# Editing a minibinder against Gp15

A histidine sits between a glycine and an arginine in a loop of the Naesvirus protein Gp15, the target of this 92-residue minibinder. All structures and binding outcomes here are computed predictions, not measurements.

Target: MLTIPSHKLKAALTHAAKQDIRYYLNGILLEAAVNGDLHIVATDGHRAFIGRIAGGATSWPEFTSLIIPTDAIKVAAKKGDVTVAPAGARYALGSTLFDAIDGRFPDWRRIVPRGPAQPNENDWNADYLADAQTALRTWSGRKYAVTRLTPRGKNAGATVTCADDSAFSVLVPVRCGKDEVIVDDAFEPAAAR

Starting binder: MSEEQKELFEEEIEKLFNVIIDEYGEYKGFLSMNLKMDPDEDGPYGLMKKYVEEKGKVDVEEFKKSPEYKEIKKQVDELLEKHKDEIKKALK

The predicted pose of the binder on its target:
């Protein structure tokens, strides 16, 4: 069985889809790496969260991957560590039984933007930036998480990182309709006249 | 296949991917995520893989004339239309 800190599953929840017709996005991917690391991944197609637990799959050598419905995580991932184990034809997350989502989760390695930082030429959704910071703080278990957005050129995706290098988020850019504030006499205080 | 052969294969796929994505301007970030995440072998990324498997080394001008290019563009346009409300919110 796997043993996972509940706060790390909670961190990934912030980036999972909610009732997407791509039903496999309405869950969290657990994926074993060949070196025994465990990846915890969520995406809704606009942002993604990728966390890594060093050696997190070594306790279950036959484990490859599993998509856990977000509803099971909301119920079971409360406090402390939670286990993931087979339970007959189903699985258990702690004491919560669930059916794994039957589908192909995205290959997250393909969606991570790569290459050196480039000057920022994009706008970013502030709510998605805030979610990334919250997820990284939650993952690390720290009160504070100073985050860095690393853009990679015009219209390209960015990574959001913090001091804990075992997790990061990926954001896609957006475009604000205005790039300056227009100030005229309409903004002057009435007393100034 | 060897690690070197895998790297060359991925480089050729990335050429095709960049040909498509660069034509879509401000949607490049959204499409980069959503095309690469699609596991469907008949989806745009799957079709690029099949094209490279058949051709080996890619000629971009030949690709742009191919039926695969036309089908990929069609599916990209459909994806953008399908998600237009989500994209408006994200781009707004």
């Amino acid at each position: 069985m796997l043993t996972i800190p509940s706060h790390k599953l909670k961190a990934a929840l912030t980036h999972a889809a909610k009732q997407d017709i791509r039903y496999y996005l309405n869950g969290i991917l657990l994926e074993a790496a060949v070196n025994g690391d465990l990846h915890i991944v969520a995406t809704d197609g606009h942002r993604a969260f990728i966390g890594r637990i060093a050696g997190g799959a070594t306790s279950w050598p036959e484990f490859t991957s599993l998509i856990i419905p977000t509803d099971a995580i909301k119920v079971a991932a409360k406090k402390g560590d939670v286990t993931v184990a087979p339970a007959g034809a189903r699985y258990a997350l702690g004491s919560t039984l669930f059916d794994a989502i039957d589908g192909r989760f995205p290959d997250w390695r393909r969606i991570v933007p790569r290459g050196p930082a480039q000057p920022n030429e994009n706008d970013w959704n502030a709510d998605y930036l805030a979610d990334a910071q919250t997820a990284l703080r939650t993952w690390s278990g720290r009160k504070y998480a100073v985050t860095r957005l690393t853009p990679r050129g015009k219209n390209a995706g960015a990574t959001v990182t913090c001091a804990d290098d075992s997790a990061f988020s990926v954001l896609v850019p957006v475009r604000c309709g205005k790039d300056e504030v227009i100030v005229d006499d309409a903004f002057e205080p009435a007393a100034a006249r | 296949m060897s690690e070197e052969q895998k790297e060359l294969f991925e480089e050729e796929i990335e050429k095709l991917f960049n040909v498509i994505i660069d034509e879509y301007g401000e949607y490049k970030g959204f499409l980069s995520m959503n095309l690469k995440m699609d596991p469907d072998e008949d989806g745009p990324y799957g079709l690029m893989k099949k094209y490279v498997e058949e051709k080996g080394k890619v000629d971009v001008e030949e690709f742009k004339k191919s039926p695969e290019y036309k089908e990929i563009k069609k599916q990209v346009d459909e994806l953008l239309e399908k998600h237009k409300d989500e994209i408006k919110k994200a781009l707004k």

Edited positions always belong to the binder. Each design is compared with the parent sequence, the best so far, which changes only when a design improves on it.

## Design 1: G25E/E26Q

Problem: Neither loop residue keeps contact with the target. Does G25E/E26Q favour predicted binding or disfavour it?

Solution: Neither, it seems. E25 forms a salt bridge with target R175, while Q26 stays free. Binder F30 loses target H46, and such losses may offset the gain.

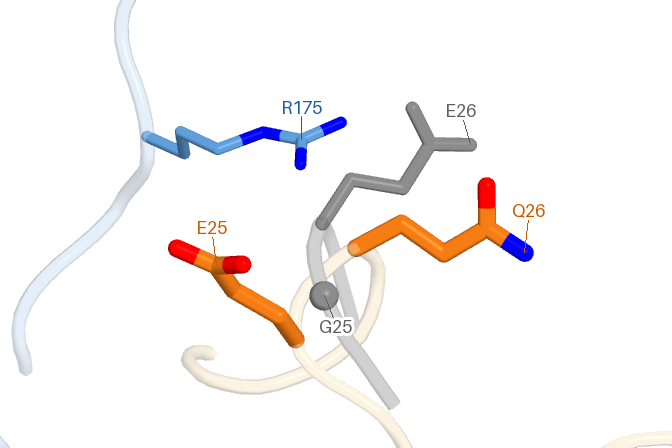
G25E/E26Q near R175, with the old binder overlaid on the new pose: old side chains gray, new ones orange, target residues blue. Each close-up shows one of several predicted models, with close polar atoms joined by dashes; some don't hold up in repeat predictions, and the text doesn't count them.

## Design 2: K28A/M33L/K36N/P39G

Problem: K28 grazes target N155, and M33 lies against target G45, H46, R47, I111 and V172. K36 and P39 contact target R110 and R104, respectively. Assume K28A/M33L/K36N/P39G is introduced. Is binding predicted to drop?

Solution: Yes, it is predicted to drop. No reliable pose emerges, so the cause is uncertain, though branched leucine may fit methionine's space poorly.

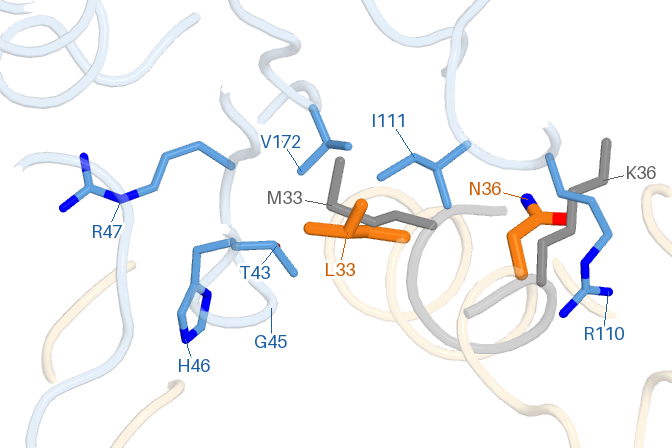
M33L and K36N with target G45, H46, R110 and I111.

## Design 3: P39Q/E86S

Problem: P39 meets target R104, and E86 sits near the like-charged target D20. With P39Q/E86S, should we expect improvement?

Solution: Yes, improvement is expected, and this becomes the parent sequence. Q39 hydrogen-bonds to target R104 and the F105 backbone, and S86 to target H46. The new bonds and relief of charge repulsion may both help.

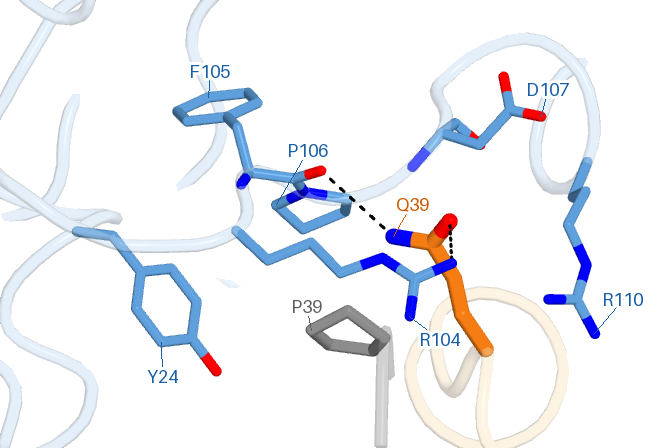
P39Q with target R104, F105 and P106.

## Design 4: E11K/K28A/K49M/L79F

Problem: K28 brushes target N155 and P173; the other three make no lasting contact. Which way does predicted affinity move with E11K/K28A/K49M/L79F?

Solution: Upward, giving a new parent sequence. A28 settles against target N155, M49 grazes target R110, and K11 and F79 stay clear. Small alanine may let its helix sit closer, but no edit can be credited alone.

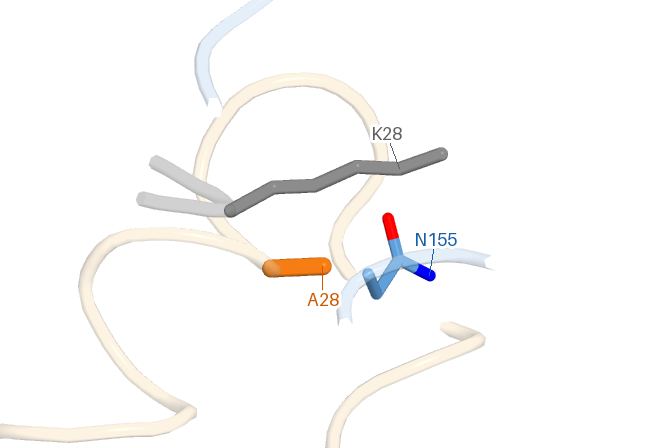
K28A beside target N155.

## Design 5: F30L/K36I/M37L/A90F

Problem: F30 and A90 touch target H46, K36 meets target R110, and M37 covers target L25, G45 and P106. Is F30L/K36I/M37L/A90F estimated to strengthen, weaken or preserve binding?

Solution: It weakens it greatly, by this estimate. L30 adds target V172 and F90 adds Y128, but I36 loses the backbone bond to R110, and L37 leaves L25 and G45. The new hydrophobic shapes may fit less well.

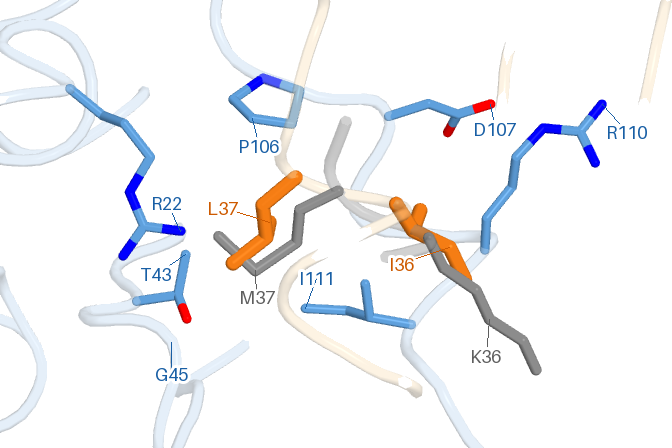
M37L and K36I with target G45, P106, R110 and I111.

## Design 6: A28E/K36E/K82Y/I87L

Problem: These residues touch target N155, R110, I21 and, faintly, H46, respectively. Is A28E/K36E/K82Y/I87L a good or bad idea for binding?

Solution: A bad idea; predicted binding drops sharply. E28 and Y82 gain hydrogen bonds to target N155 and the I21 backbone, and E36 and L87 keep the old contacts. Binder H83 loses target I21 and R22, but the contacts hardly explain so large a fall.

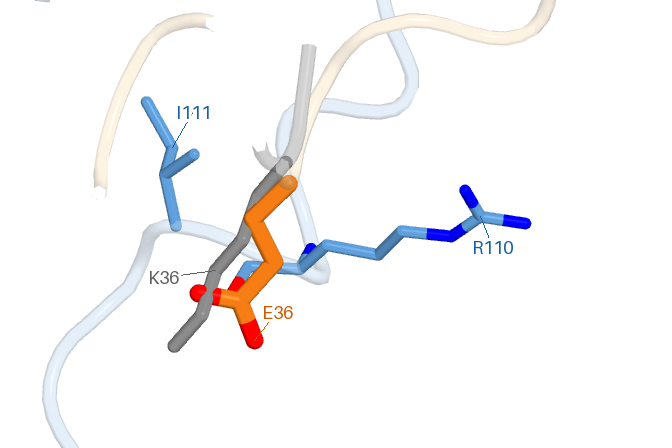
K36E with target R110 and I111.

## Design 7: M33Q/Q39F

Problem: M33 spans target G45, R47, I111, V170 and V172, while Q39 hydrogen-bonds to target R104 and F105. Does M33Q/Q39F favour predicted binding or disfavour it?

Solution: It disfavours it. Q33 bonds to the target N155 backbone but gives up G45, R47 and V170; F39 loses F105 and leans on R110. A polar amide probably suits the partly hydrophobic patch around position 33 poorly.

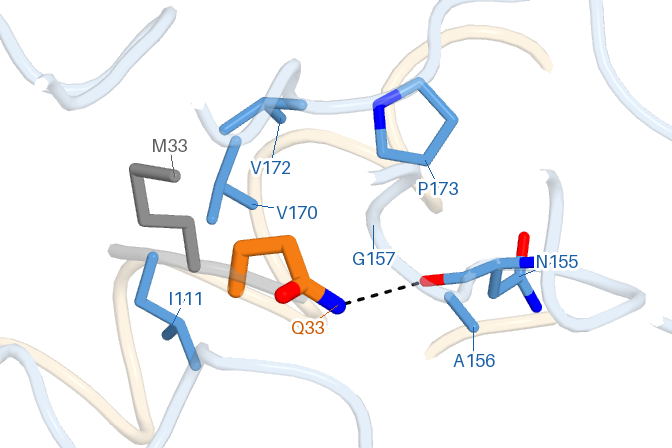
M33Q with target I111, N155, V170 and V172.

## Design 8: K36Q/Q39M

Problem: K36 rests on target R110 and bonds to it through its backbone; Q39 bonds to target R104 and F105. Assume K36Q/Q39M is introduced. Is binding predicted to drop?

Solution: No, it is predicted to stay level. Q36 keeps lysine's contacts, suggesting the positive charge is dispensable. M39 lies along target R104, P106, D107 and R110, perhaps making up for the lost hydrogen bonds.

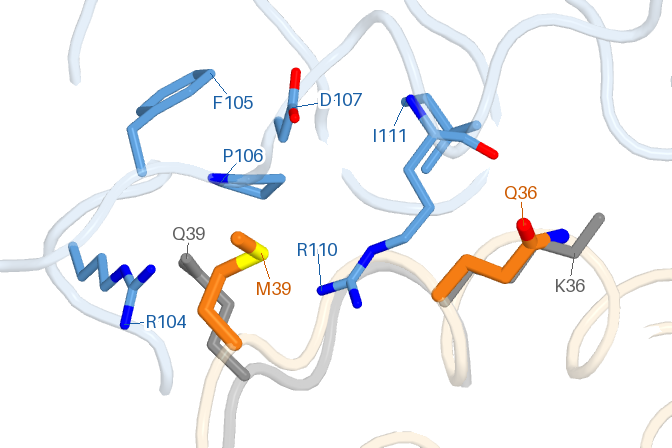
Q39M and K36Q with target R104, P106, D107 and R110.

## Design 9: N34Q/A90Y

Problem: N34 hydrogen-bonds to target R22 and the G45 backbone, and A90 touches target H46. With N34Q/A90Y, should we expect improvement?

Solution: No, expect a steep decline. Q34 keeps those bonds and Y90 reaches target Y128 and V174, but binder K82 and H83 lose target I21. The bulky ring may lever their helix away.

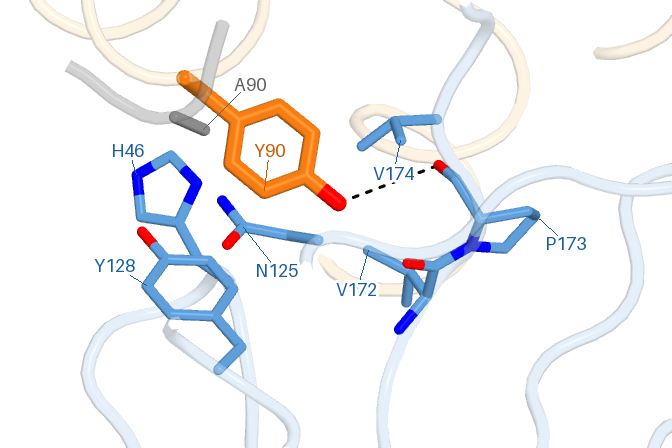
A90Y with target H46, Y128 and V174.

## Design 10: N34S/A90V

Problem: Besides bonding to target R22 and G45, N34 nestles against G45; A90 sits by target H46. Which way does predicted affinity move with N34S/A90V?

Solution: Downward. S34 retains the bonds but not the snug contact with G45, and V90 adds target Y128. Serine may be too short, or even valine too large.

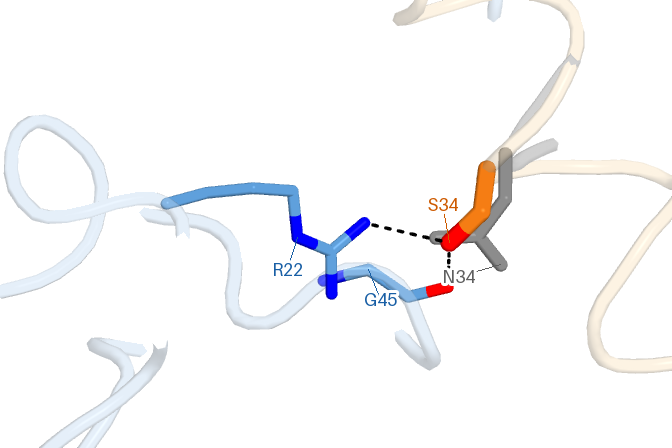
N34S with target R22 and G45.

## Design 11: K36W/Q39D/S86T/A90W

Problem: K36 meets target R110, Q39 meets target R104 and F105, and S86 and A90 meet target H46. Is K36W/Q39D/S86T/A90W estimated to strengthen, weaken or preserve binding?

Solution: It weakens it severely, by this estimate. The binder cannot be placed reliably, so crowding near target H46 is only a guess, though it fits the other enlargements of A90.

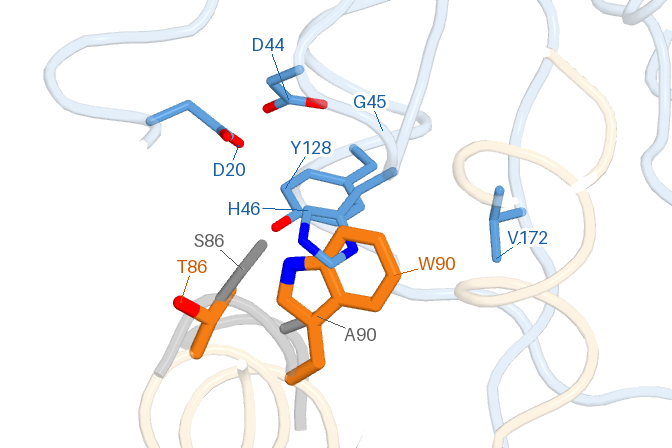
A90W and S86T, overlaid on the earlier design's pose, with target D20, H46 and Y128.

## Design 12: S32N/K82R

Problem: S32 hydrogen-bonds to the target N155 backbone, and K82 rests against target I21. Is S32N/K82R a good or bad idea for binding?

Solution: Neither, really; predicted binding holds steady. N32 makes the same bond and R82 still grazes I21, so these conservative edits seem to do much the same jobs.

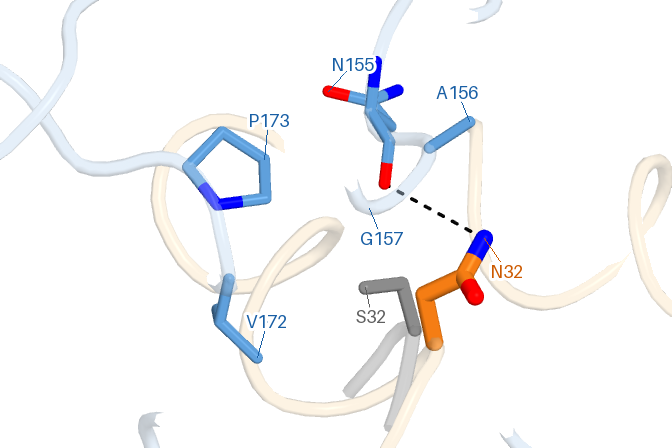
S32N with target N155, A156 and G157.

## Design 13: D22F/M33S/K36Y/S86D

Problem: Binder D22 and S86 hydrogen-bond to target N155 and H46, respectively; M33 fills the patch by target I111, and K36 meets target R110. Does D22F/M33S/K36Y/S86D favour predicted binding or disfavour it?

Solution: It strongly disfavours it, and no trustworthy pose results. Serine may leave methionine's space empty, and D86 could restore repulsion with target D20.

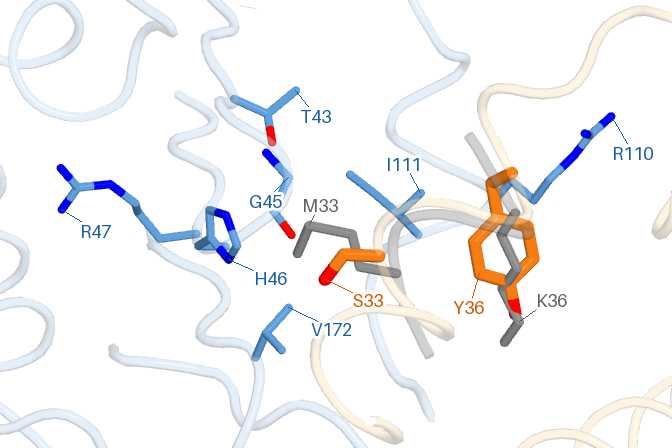
M33S and K36Y, overlaid on the earlier design's pose, with target H46, R110, I111 and V172.

## Design 14: G29V/M33I

Problem: G29 skims target N155, V172 and P173, and M33 stretches from target G45 to V172. Assume G29V/M33I is introduced. Is binding predicted to drop?

Solution: Yes, it is predicted to drop a long way. V29 meets target P173, V174 and R175, I33 keeps only I111 and V172, and binder S86 loses a bond to target H46. Valine may push the helix outward while isoleucine lacks methionine's reach.

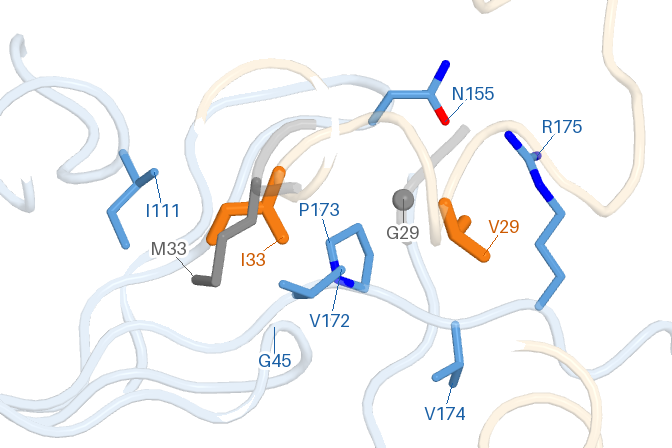
M33I and G29V with target I111, V172, P173 and R175.

## Design 15: F17N/G43S

Problem: Binder F17, in the first helix, and G43, in a loop, have no stable target contact. With F17N/G43S, should we expect improvement?

Solution: Yes, improvement is expected, and this becomes the parent sequence. Neither new residue engages the target, while binder M33 trades target V170 for H46. The contacts do not explain the gain, which may come through the binder's own fold.

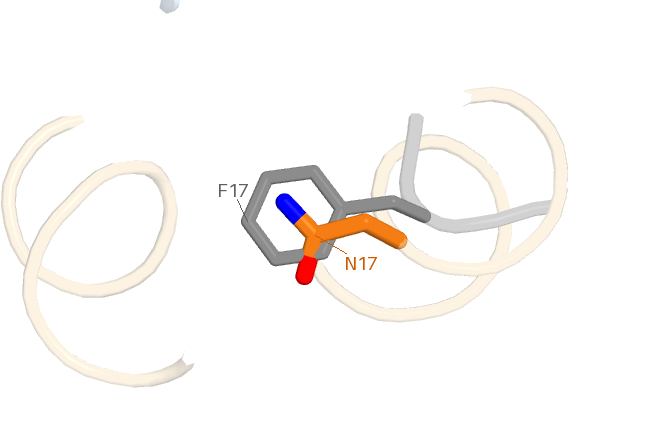
F17N, with no target residue close enough to draw.

## Design 16: E26D/F79Y

Problem: E26 grazes target R175, and F79 now lies against target R22. Which way does predicted affinity move with E26D/F79Y?

Solution: Downward, although D26 forms a salt bridge with R175 and Y79 hydrogen-bonds to R22. The contacts leave this unexplained; exposed polar pairs may not repay the cost of shedding water.

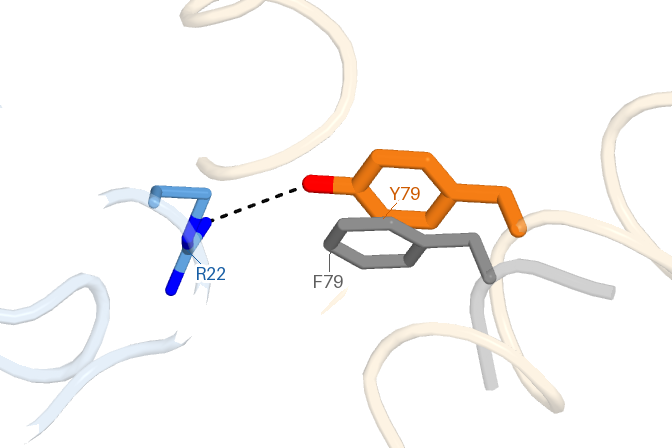
F79Y beside target R22.

## The resulting binder

Design 15 is the best overall, with a confidently modelled interface and far better predicted binding than the start. It carries E11K/F17N/K28A/P39Q/G43S/K49M/L79F/E86S.

Final binder: MSEEQKELFEKEIEKLNNVIIDEYGEYAGFLSMNLKMDQDEDSPYGLMMKYVEEKGKVDVEEFKKSPEYKEIKKQVDEFLEKHKDSIKKALK

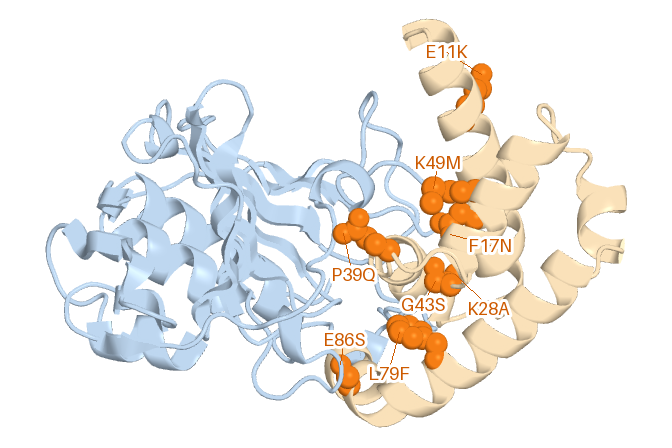
The final complex, with the target pale blue, the binder pale orange and side chains that differ from the start as orange spheres.

## What Gp15 wants from a binder

Every design combines edits, so preferences at single positions are inferences.

The predictions favour a central helix with flexible, unbranched M33 and M37 covering the target surface around G45 and I111. They also favour aromatic F30 against target H46, the N34 amide bonding to target R22 and G45, and small residues at binder positions 28 and 29.

On the last helix, they favour small, uncharged S86 and A90 beside target H46. Along target R104 and R110, long, flexible side chains fit: lysine or glutamine at 36 and glutamine or methionine at 39. Serine or asparagine serves at 32.

Avoid replacing M33, enlarging A90 or putting an acid at 86, since every design that does so is predicted to bind less well. Neither salt bridge to target R175 comes with a predicted gain, so an added contact is not enough reason to keep an edit.